# Designing a minibinder against a restriction endonuclease S subunit

A phenylalanine near the target's N terminus stood out at this site: it lay in a loop, within reach of both helices of an 84-residue minibinder. The target was restriction endonuclease subunit S from Bacteroidales, possibly just one domain of it. All structures were computer models, and every effect on binding was a prediction from them rather than a measurement.

Target sequence: MRFPEFSGEWKKYSLGEVADFVKERISTDKLTLTTYVSTENMRSDFGGINPAISIPNNTNVIHYKKRDVLLSNIRPYLRKVWSANYDGGCSADVFVFRAKHITPFFLYYIIANDTFINYVMSGAKGVKMPRGDKEQMLKYTFSIPTMEEQNKISHILHLLDDRISTQNKIIE

Starting binder: SDDWLELIIQFLERRKRKAMKILERVRRKLEAVEAELEEGGGDDEELRRRARRLRRRIEELEQLAEEVSFLLRQMRERERRAQQ

Modelled complex:
Amino acid sequence: MRFPEFSGEWKKYSLGEVADFVKERISTDKLTLTTYVSTENMRSDFGGINPAISIPNNTNVIHYKKRDVLLSNIRPYLRKVWSANYDGGCSADVFVFRAKHITPFFLYYIIANDTFINYVMSGAKGVKMPRGDKEQMLKYTFSIPTMEEQNKISHILHLLDDRISTQNKIIE
Amino acid sequence: SDDWLELIIQFLERRKRKAMKILERVRRKLEAVEAELEEGGGDDEELRRRARRLRRRIEELEQLAEEVSFLLRQMRERERRAQQ
């Protein structure tokens, strides 16, 4: 499998030009321990998630959808980032990015990256529990290829991640 | 401004490390199964089936690591051309 030959110059964007923060809400009575996400069940070092231990009762939480990118905003240096594999809901301490002019897969790799995390930390507030700033996050800039090229790259990277994930889940 | 090539290279490097860690873990499991078969006590068909499955996983993981290495070389070559 090979990456395509890329065009010369790529166009520069800010994160706010290609993604939105999700504001949609869902009732917690529609969630399960599998579909609820909080900072506690997000794994550090871009490690995905574990099942939640509990779900808040009688409230509404942020409604994420498959392929949304979730980032815990408590101590962003912990690198708790997850590309959702299904629909669900999450704590307000978790920011949800939705692609609008970028492939969801490529959005994940921009966010799940030490360069982005270090950028977030440069604007973070708080000593013991630093939190990133949404408006600063949206100003993060990067260069990306055309949508056609993004789709080809995203497909290749997705296939690699699937193969690695399959091997990691086999218990022998 | 950030370079998307660096983002992809970092992604691939992290995936290669993860694949190599899994591969090492599976190799150790195969060594343990092969040692158990060699020690005997009886011909164990379950152990032979496990060994065959582990060898197939090793082949798949080795191919995966080679594919990631090829993609890394492709991206690093493009990065070198861009810096000329």

That phenylalanine, F3, belonged to a hydrophobic surface with target F6, F106, Y109, I153, L157 and L160. Charged and polar target residues, including D161, R163 and Q167, lay alongside.

## Q10N and R15A

Q10N with R15A strengthened the modelled interaction and became the best design so far. Binder Q10 had only grazed target N113, whereas the shorter N10 hydrogen-bonded to N113 and T115. A15 gave up arginine's salt bridge to target D161, so the new hydrogen bonds may have outweighed that loss.

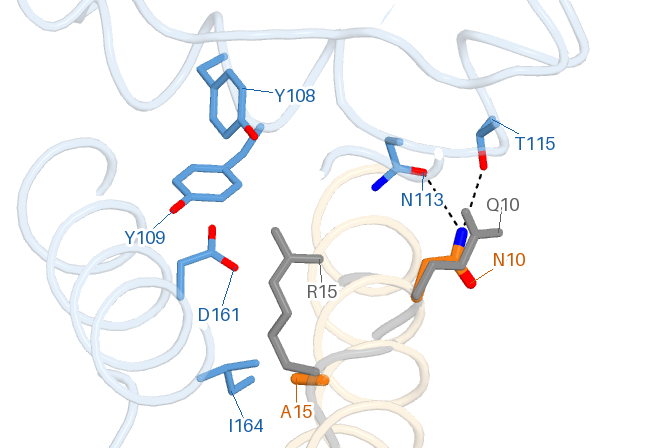
Q10N and R15A near target N113, T115, D161 and I164, with old side chains gray, new ones orange and target residues blue. The close-ups each come from a single predicted structure, whose polar contacts are dashed; some don't hold up in repeat predictions, and the text doesn't count them.

## L71D and Q74D

With L71D and Q74D, the modelled interaction was essentially unchanged, and neither was kept. Binder D71 lost leucine's contact with target M1 but formed a salt bridge with R2, while D74 lost the hydrogen bond to the target's F3 backbone. The gain and losses possibly cancelled.

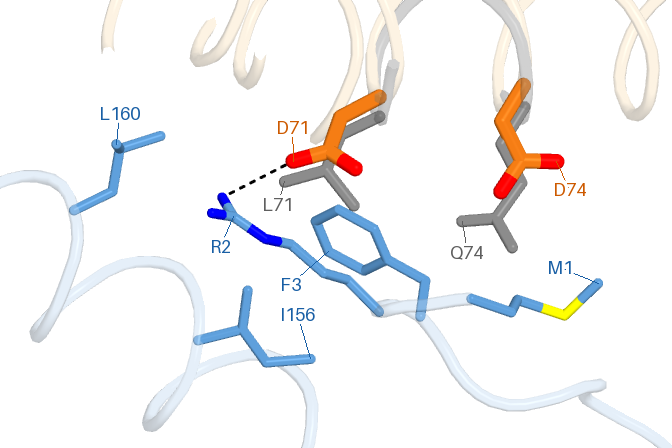
L71D and Q74D beside target M1, R2 and F3.

## D2V, L5Q, A15R and R78E

D2V, L5Q, A15R and R78E together made the modelled interaction stronger, and this became the best design so far. Binder D2 had made no lasting contact, but V2 nestled against target T115, Y140 and F142 and formed backbone hydrogen bonds with T141 and S143. A small hydrophobic side chain plausibly helped the binder's tail settle along this strand.

Binder R15 regained its salt bridge to target D161. E78 touched target F6 but lost arginine's salt bridge to E5, and position 5 stayed clear of the target. No substitution could be credited alone.

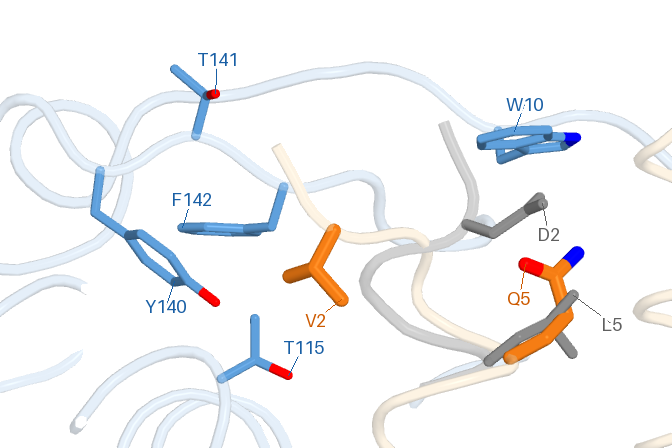
D2V and L5Q near target W10, T115, Y140, T141 and F142, with the old binder laid onto the new pose.

## Q5T and K18V

The modelled interaction weakened with Q5T and K18V, which were dropped. Binder position 5 still had no partner, and V18 touched target I164 as lysine had. Binder S1 slipped off target T141, but the contacts offered no clear explanation.

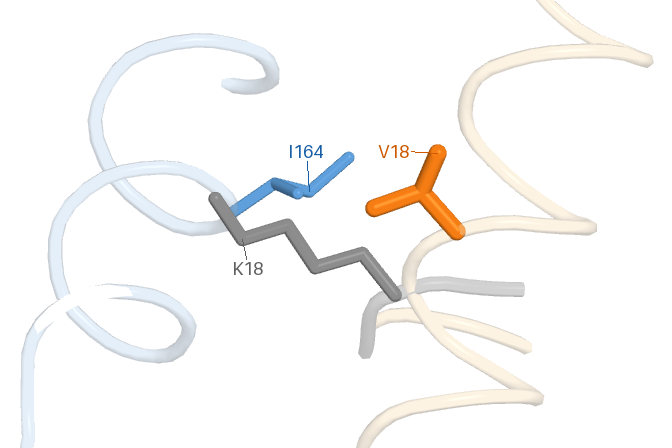
K18V next to target I164.

## R53M and R57N

R53M and R57N left the modelled interaction about level and were not adopted. Binder position 53 had no stable partner either way. The short N57 lost arginine's hydrogen bonds to target Q167 and most of its contact with I170, suggesting that these contributed little.

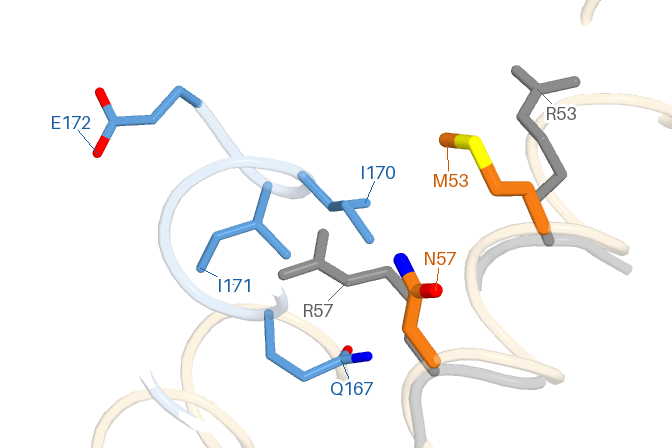
R53M and R57N near target Q167, I170, I171 and E172.

## Q5I, F11V, L61W and M75W

Combining Q5I, F11V, L61W and M75W gave a weaker modelled interaction, so the set was discarded. Binder I5 made no contact, and V11 still met target Y109 and L157, though with a smaller side chain. W61 extended to target I164, N168 and I171, and W75 to I153. Meanwhile binder L7 and L12 lost target I110 and F3, respectively, so the added bulk may have disturbed the fit.

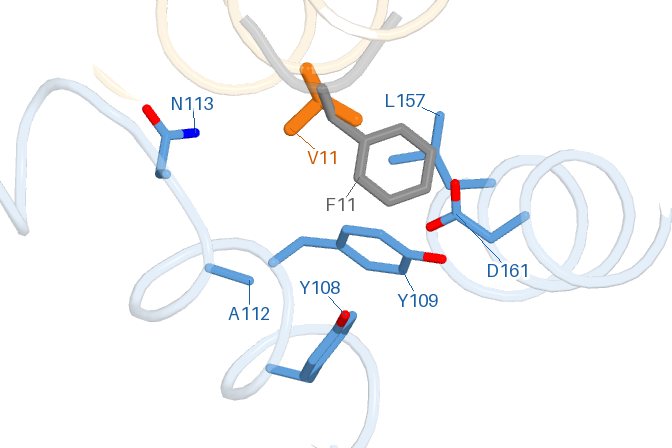
F11V among target Y109, N113, L157 and D161.

## R14I, I22A, K29A and R57N

R14I, I22A, K29A and R57N weakened the modelled interaction and were not kept. Binder I14 still touched target F46 but could not reproduce arginine's salt bridge to D114. A22 retreated from target N168, A29 lost a marginal contact with E172, and N57 again lost the bonds to Q167.

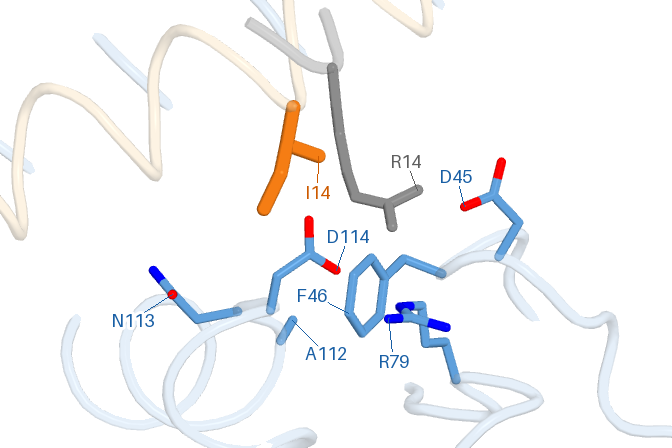
R14I near target D45, F46, R79 and D114.

## R14I and R57N

On their own, R14I and R57N also produced a weaker modelled interaction and were set aside. The bonds to target D114 and Q167 disappeared as before. Because R57N had been tolerated alongside R53M, R14I was the likelier cause. Binder R14's salt bridge apparently outweighed any repulsion from nearby target R79.

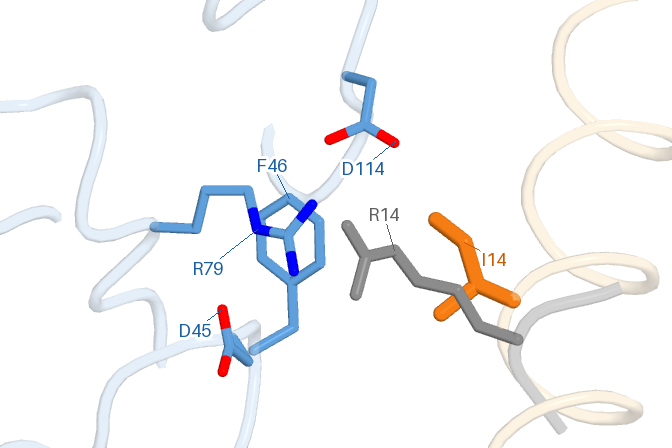
R14I beside target F46, R79 and D114.

## L12F and M75D

The modelled interaction became much weaker with L12F and M75D, and both were dropped. Binder F12 added target I156 and L160 to leucine's partners, F3 and L157. D75 lost methionine's contact with target F6 and placed a charge against F3, probably a costly setting for a carboxylate. Binder W4 and N10 also lost hydrogen bonds to target S143 and N113.

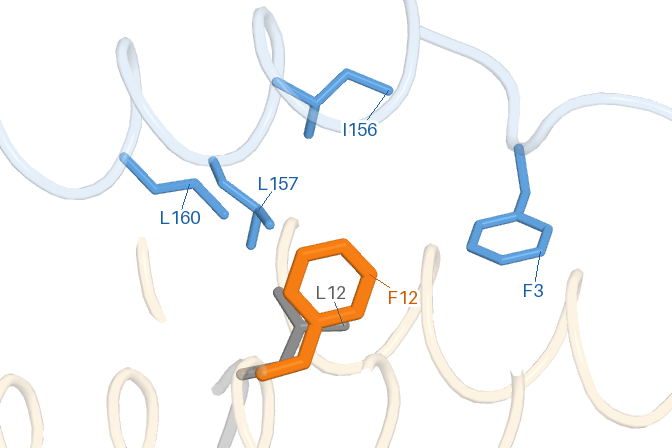
L12F among target F3, I156, L157 and L160.

## I8Y and R15F

I8Y plus R15F sharply weakened the modelled interaction and went no further. Binder Y8 lost isoleucine's contacts with target F106 and Y109 and met P4 and F6 instead, perhaps because the ring did not fit the original space. F15 gained hydrophobic neighbours but left target D161 without its salt bridge.

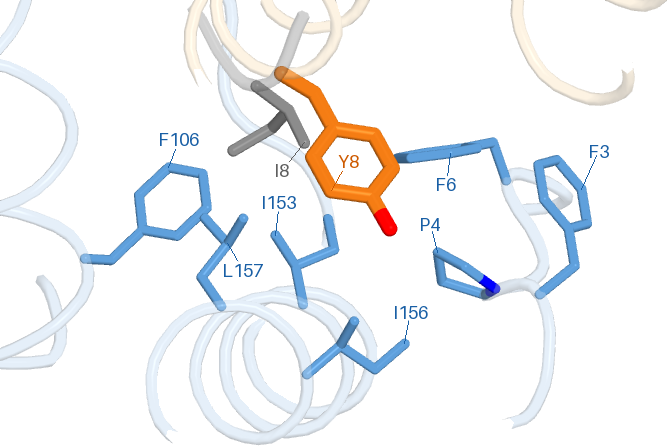
I8Y among target F3, P4, F6, F106, I153 and L157.

## M75L and E78R

A weaker modelled interaction followed M75L and E78R, so neither was retained. Binder L75 kept target F3 but lost F6, while position 78 touched F6 with either charge. Methionine's flexible, unbranched chain may have fitted the two rings better.

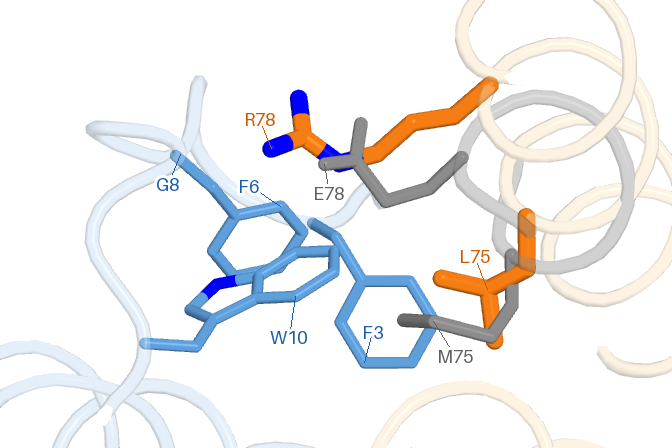
M75L and E78R near target F3, F6 and W10.

## Q5R and L64M

Q5R and L64M made no appreciable difference to the modelled interaction and were not carried forward. Binder R5 merely brushed target W10. M64 kept leucine's contacts with target R163 and I164 and added L160, consistent with either hydrophobic side chain serving there.

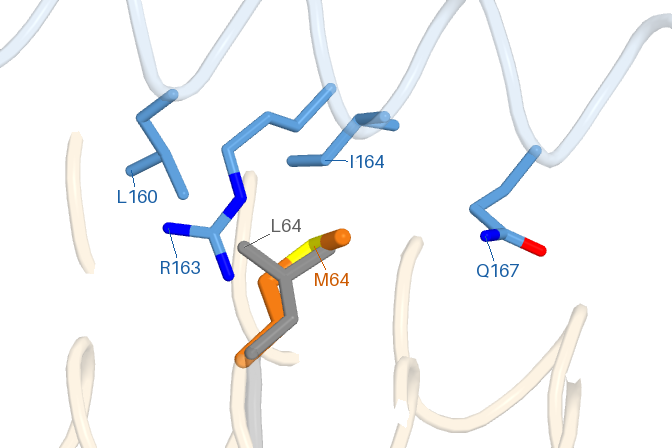
L64M beside target L160, R163 and I164.

## R15L, R57N, L64E and L71F

With R15L, R57N, L64E and L71F, the modelled interaction grew weaker, and the design was dropped. Binder L15 lost the salt bridge to target D161, although binder K18 took it up. N57 lost the bonds to target Q167, E64 put a charge beside R163 and hydrophobic I164, and F71 added L160. Binder W4 and L7 also lost backbone hydrogen bonds, leaving several possible causes.

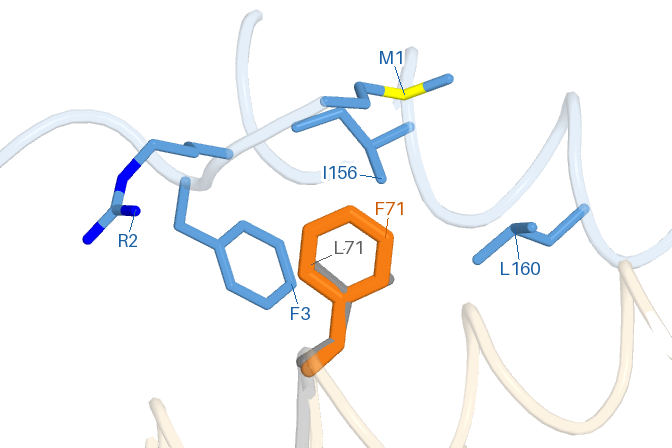
L71F among target M1, R2, F3, I156 and L160.

## S1N, V2K, R50Y and E67Y

S1N, V2K, R50Y and E67Y left the modelled interaction far weaker and were discarded. Binder N1 lost target T141, and K2 kept none of valine's packing or backbone bonds. Like the original aspartate, lysine failed to engage, suggesting that charge suited this spot poorly. Y50 had no stable partner, and Y67 traded the salt bridge to target R163 for contact with M1.

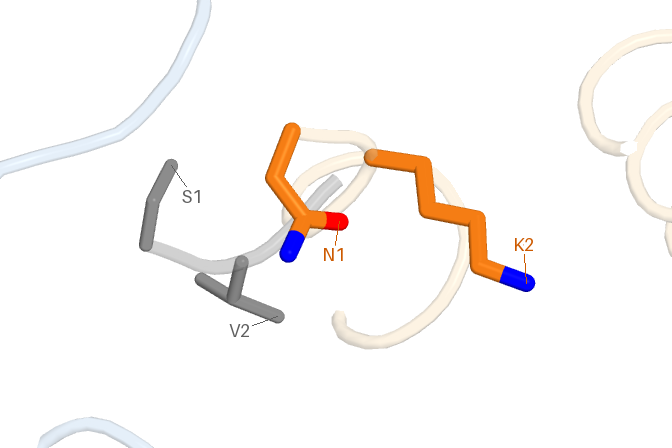
S1N and V2K, with the old binder laid onto the new pose and no target residue close enough to draw.

## E60I and E67A

E60I and E67A greatly weakened the modelled interaction, and neither was kept. Binder I60 touched target Q167 without glutamate's hydrogen bond, and A67 lost the salt bridge to R163. The bond to Q167 had also vanished with R53M and R57N at little cost, which pointed tentatively to E67 as the more important glutamate.

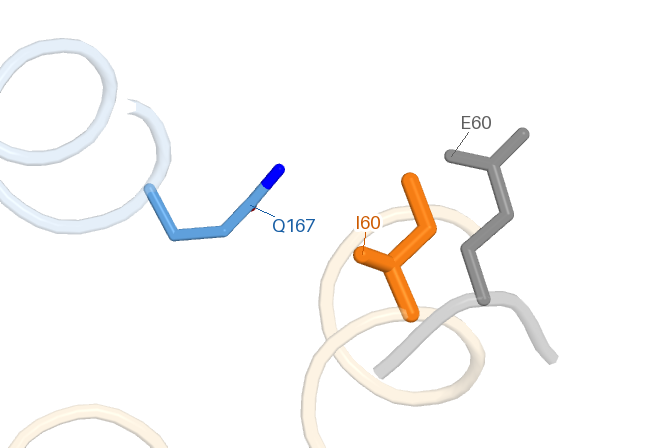
E60I next to target Q167.

## E45P and R57N

The modelled interaction held roughly steady with E45P and R57N, which were not adopted. Binder position 45 stayed away from the target. N57 again lost the bonds to target Q167, while binder E60 exchanged its own for a salt bridge to R163, possibly compensating.

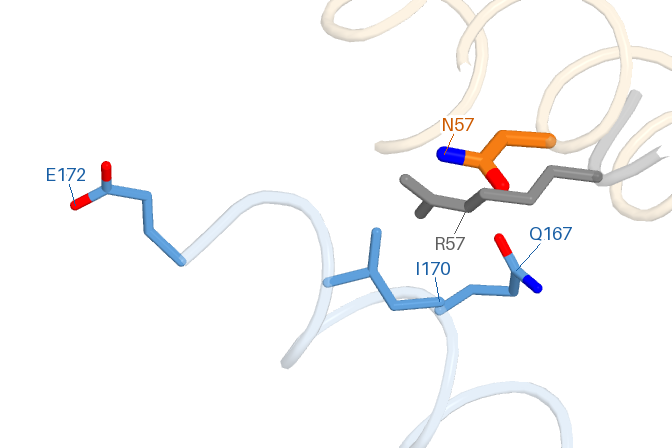
R57N near target Q167, I170 and E172.

## The final design

The best design overall carried D2V, L5Q, Q10N and R78E, with R15 restored. Its modelled interaction was far stronger than the starting binder's, and its interface was predicted with confidence.

Final binder: SVDWQELIINFLERRKRKAMKILERVRRKLEAVEAELEEGGGDDEELRRRARRLRRRIEELEQLAEEVSFLLRQMREEERRAQQ

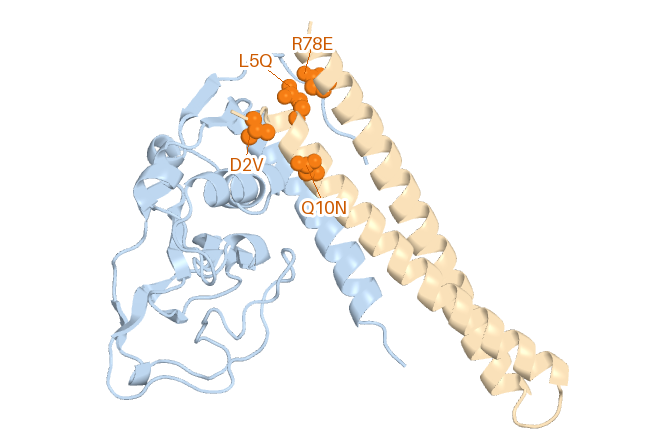
The final complex, with the target pale blue, the binder pale orange and side chains that differ from the start as orange spheres.

## What this target wants from a binder

Since substitutions came in groups, individual preferences remain inferences. The predictions favor a small hydrophobic residue at binder position 2, against target Y140 and F142, with its backbone paired to the strand. They also favor keeping binder W4, L7, I8, F11, L12 and M75 over the hydrophobic surface around target F3, F6, F106, Y109 and L157.

Around that core, they favor polar partners: binder N10 for target N113, R14 for D114, E67 for R163 and, less certainly, R15 for D161 and E60 for Q167. Binder R57 appeared dispensable, position 64 accepted leucine or methionine, and position 71 tolerated aspartate near target R2.

The models argue against charge at binder positions 2 and 75, removing the charges at 14 and 67, and new aromatic rings at 8, 12 or 75. Touching more target residues did not reliably strengthen predicted binding.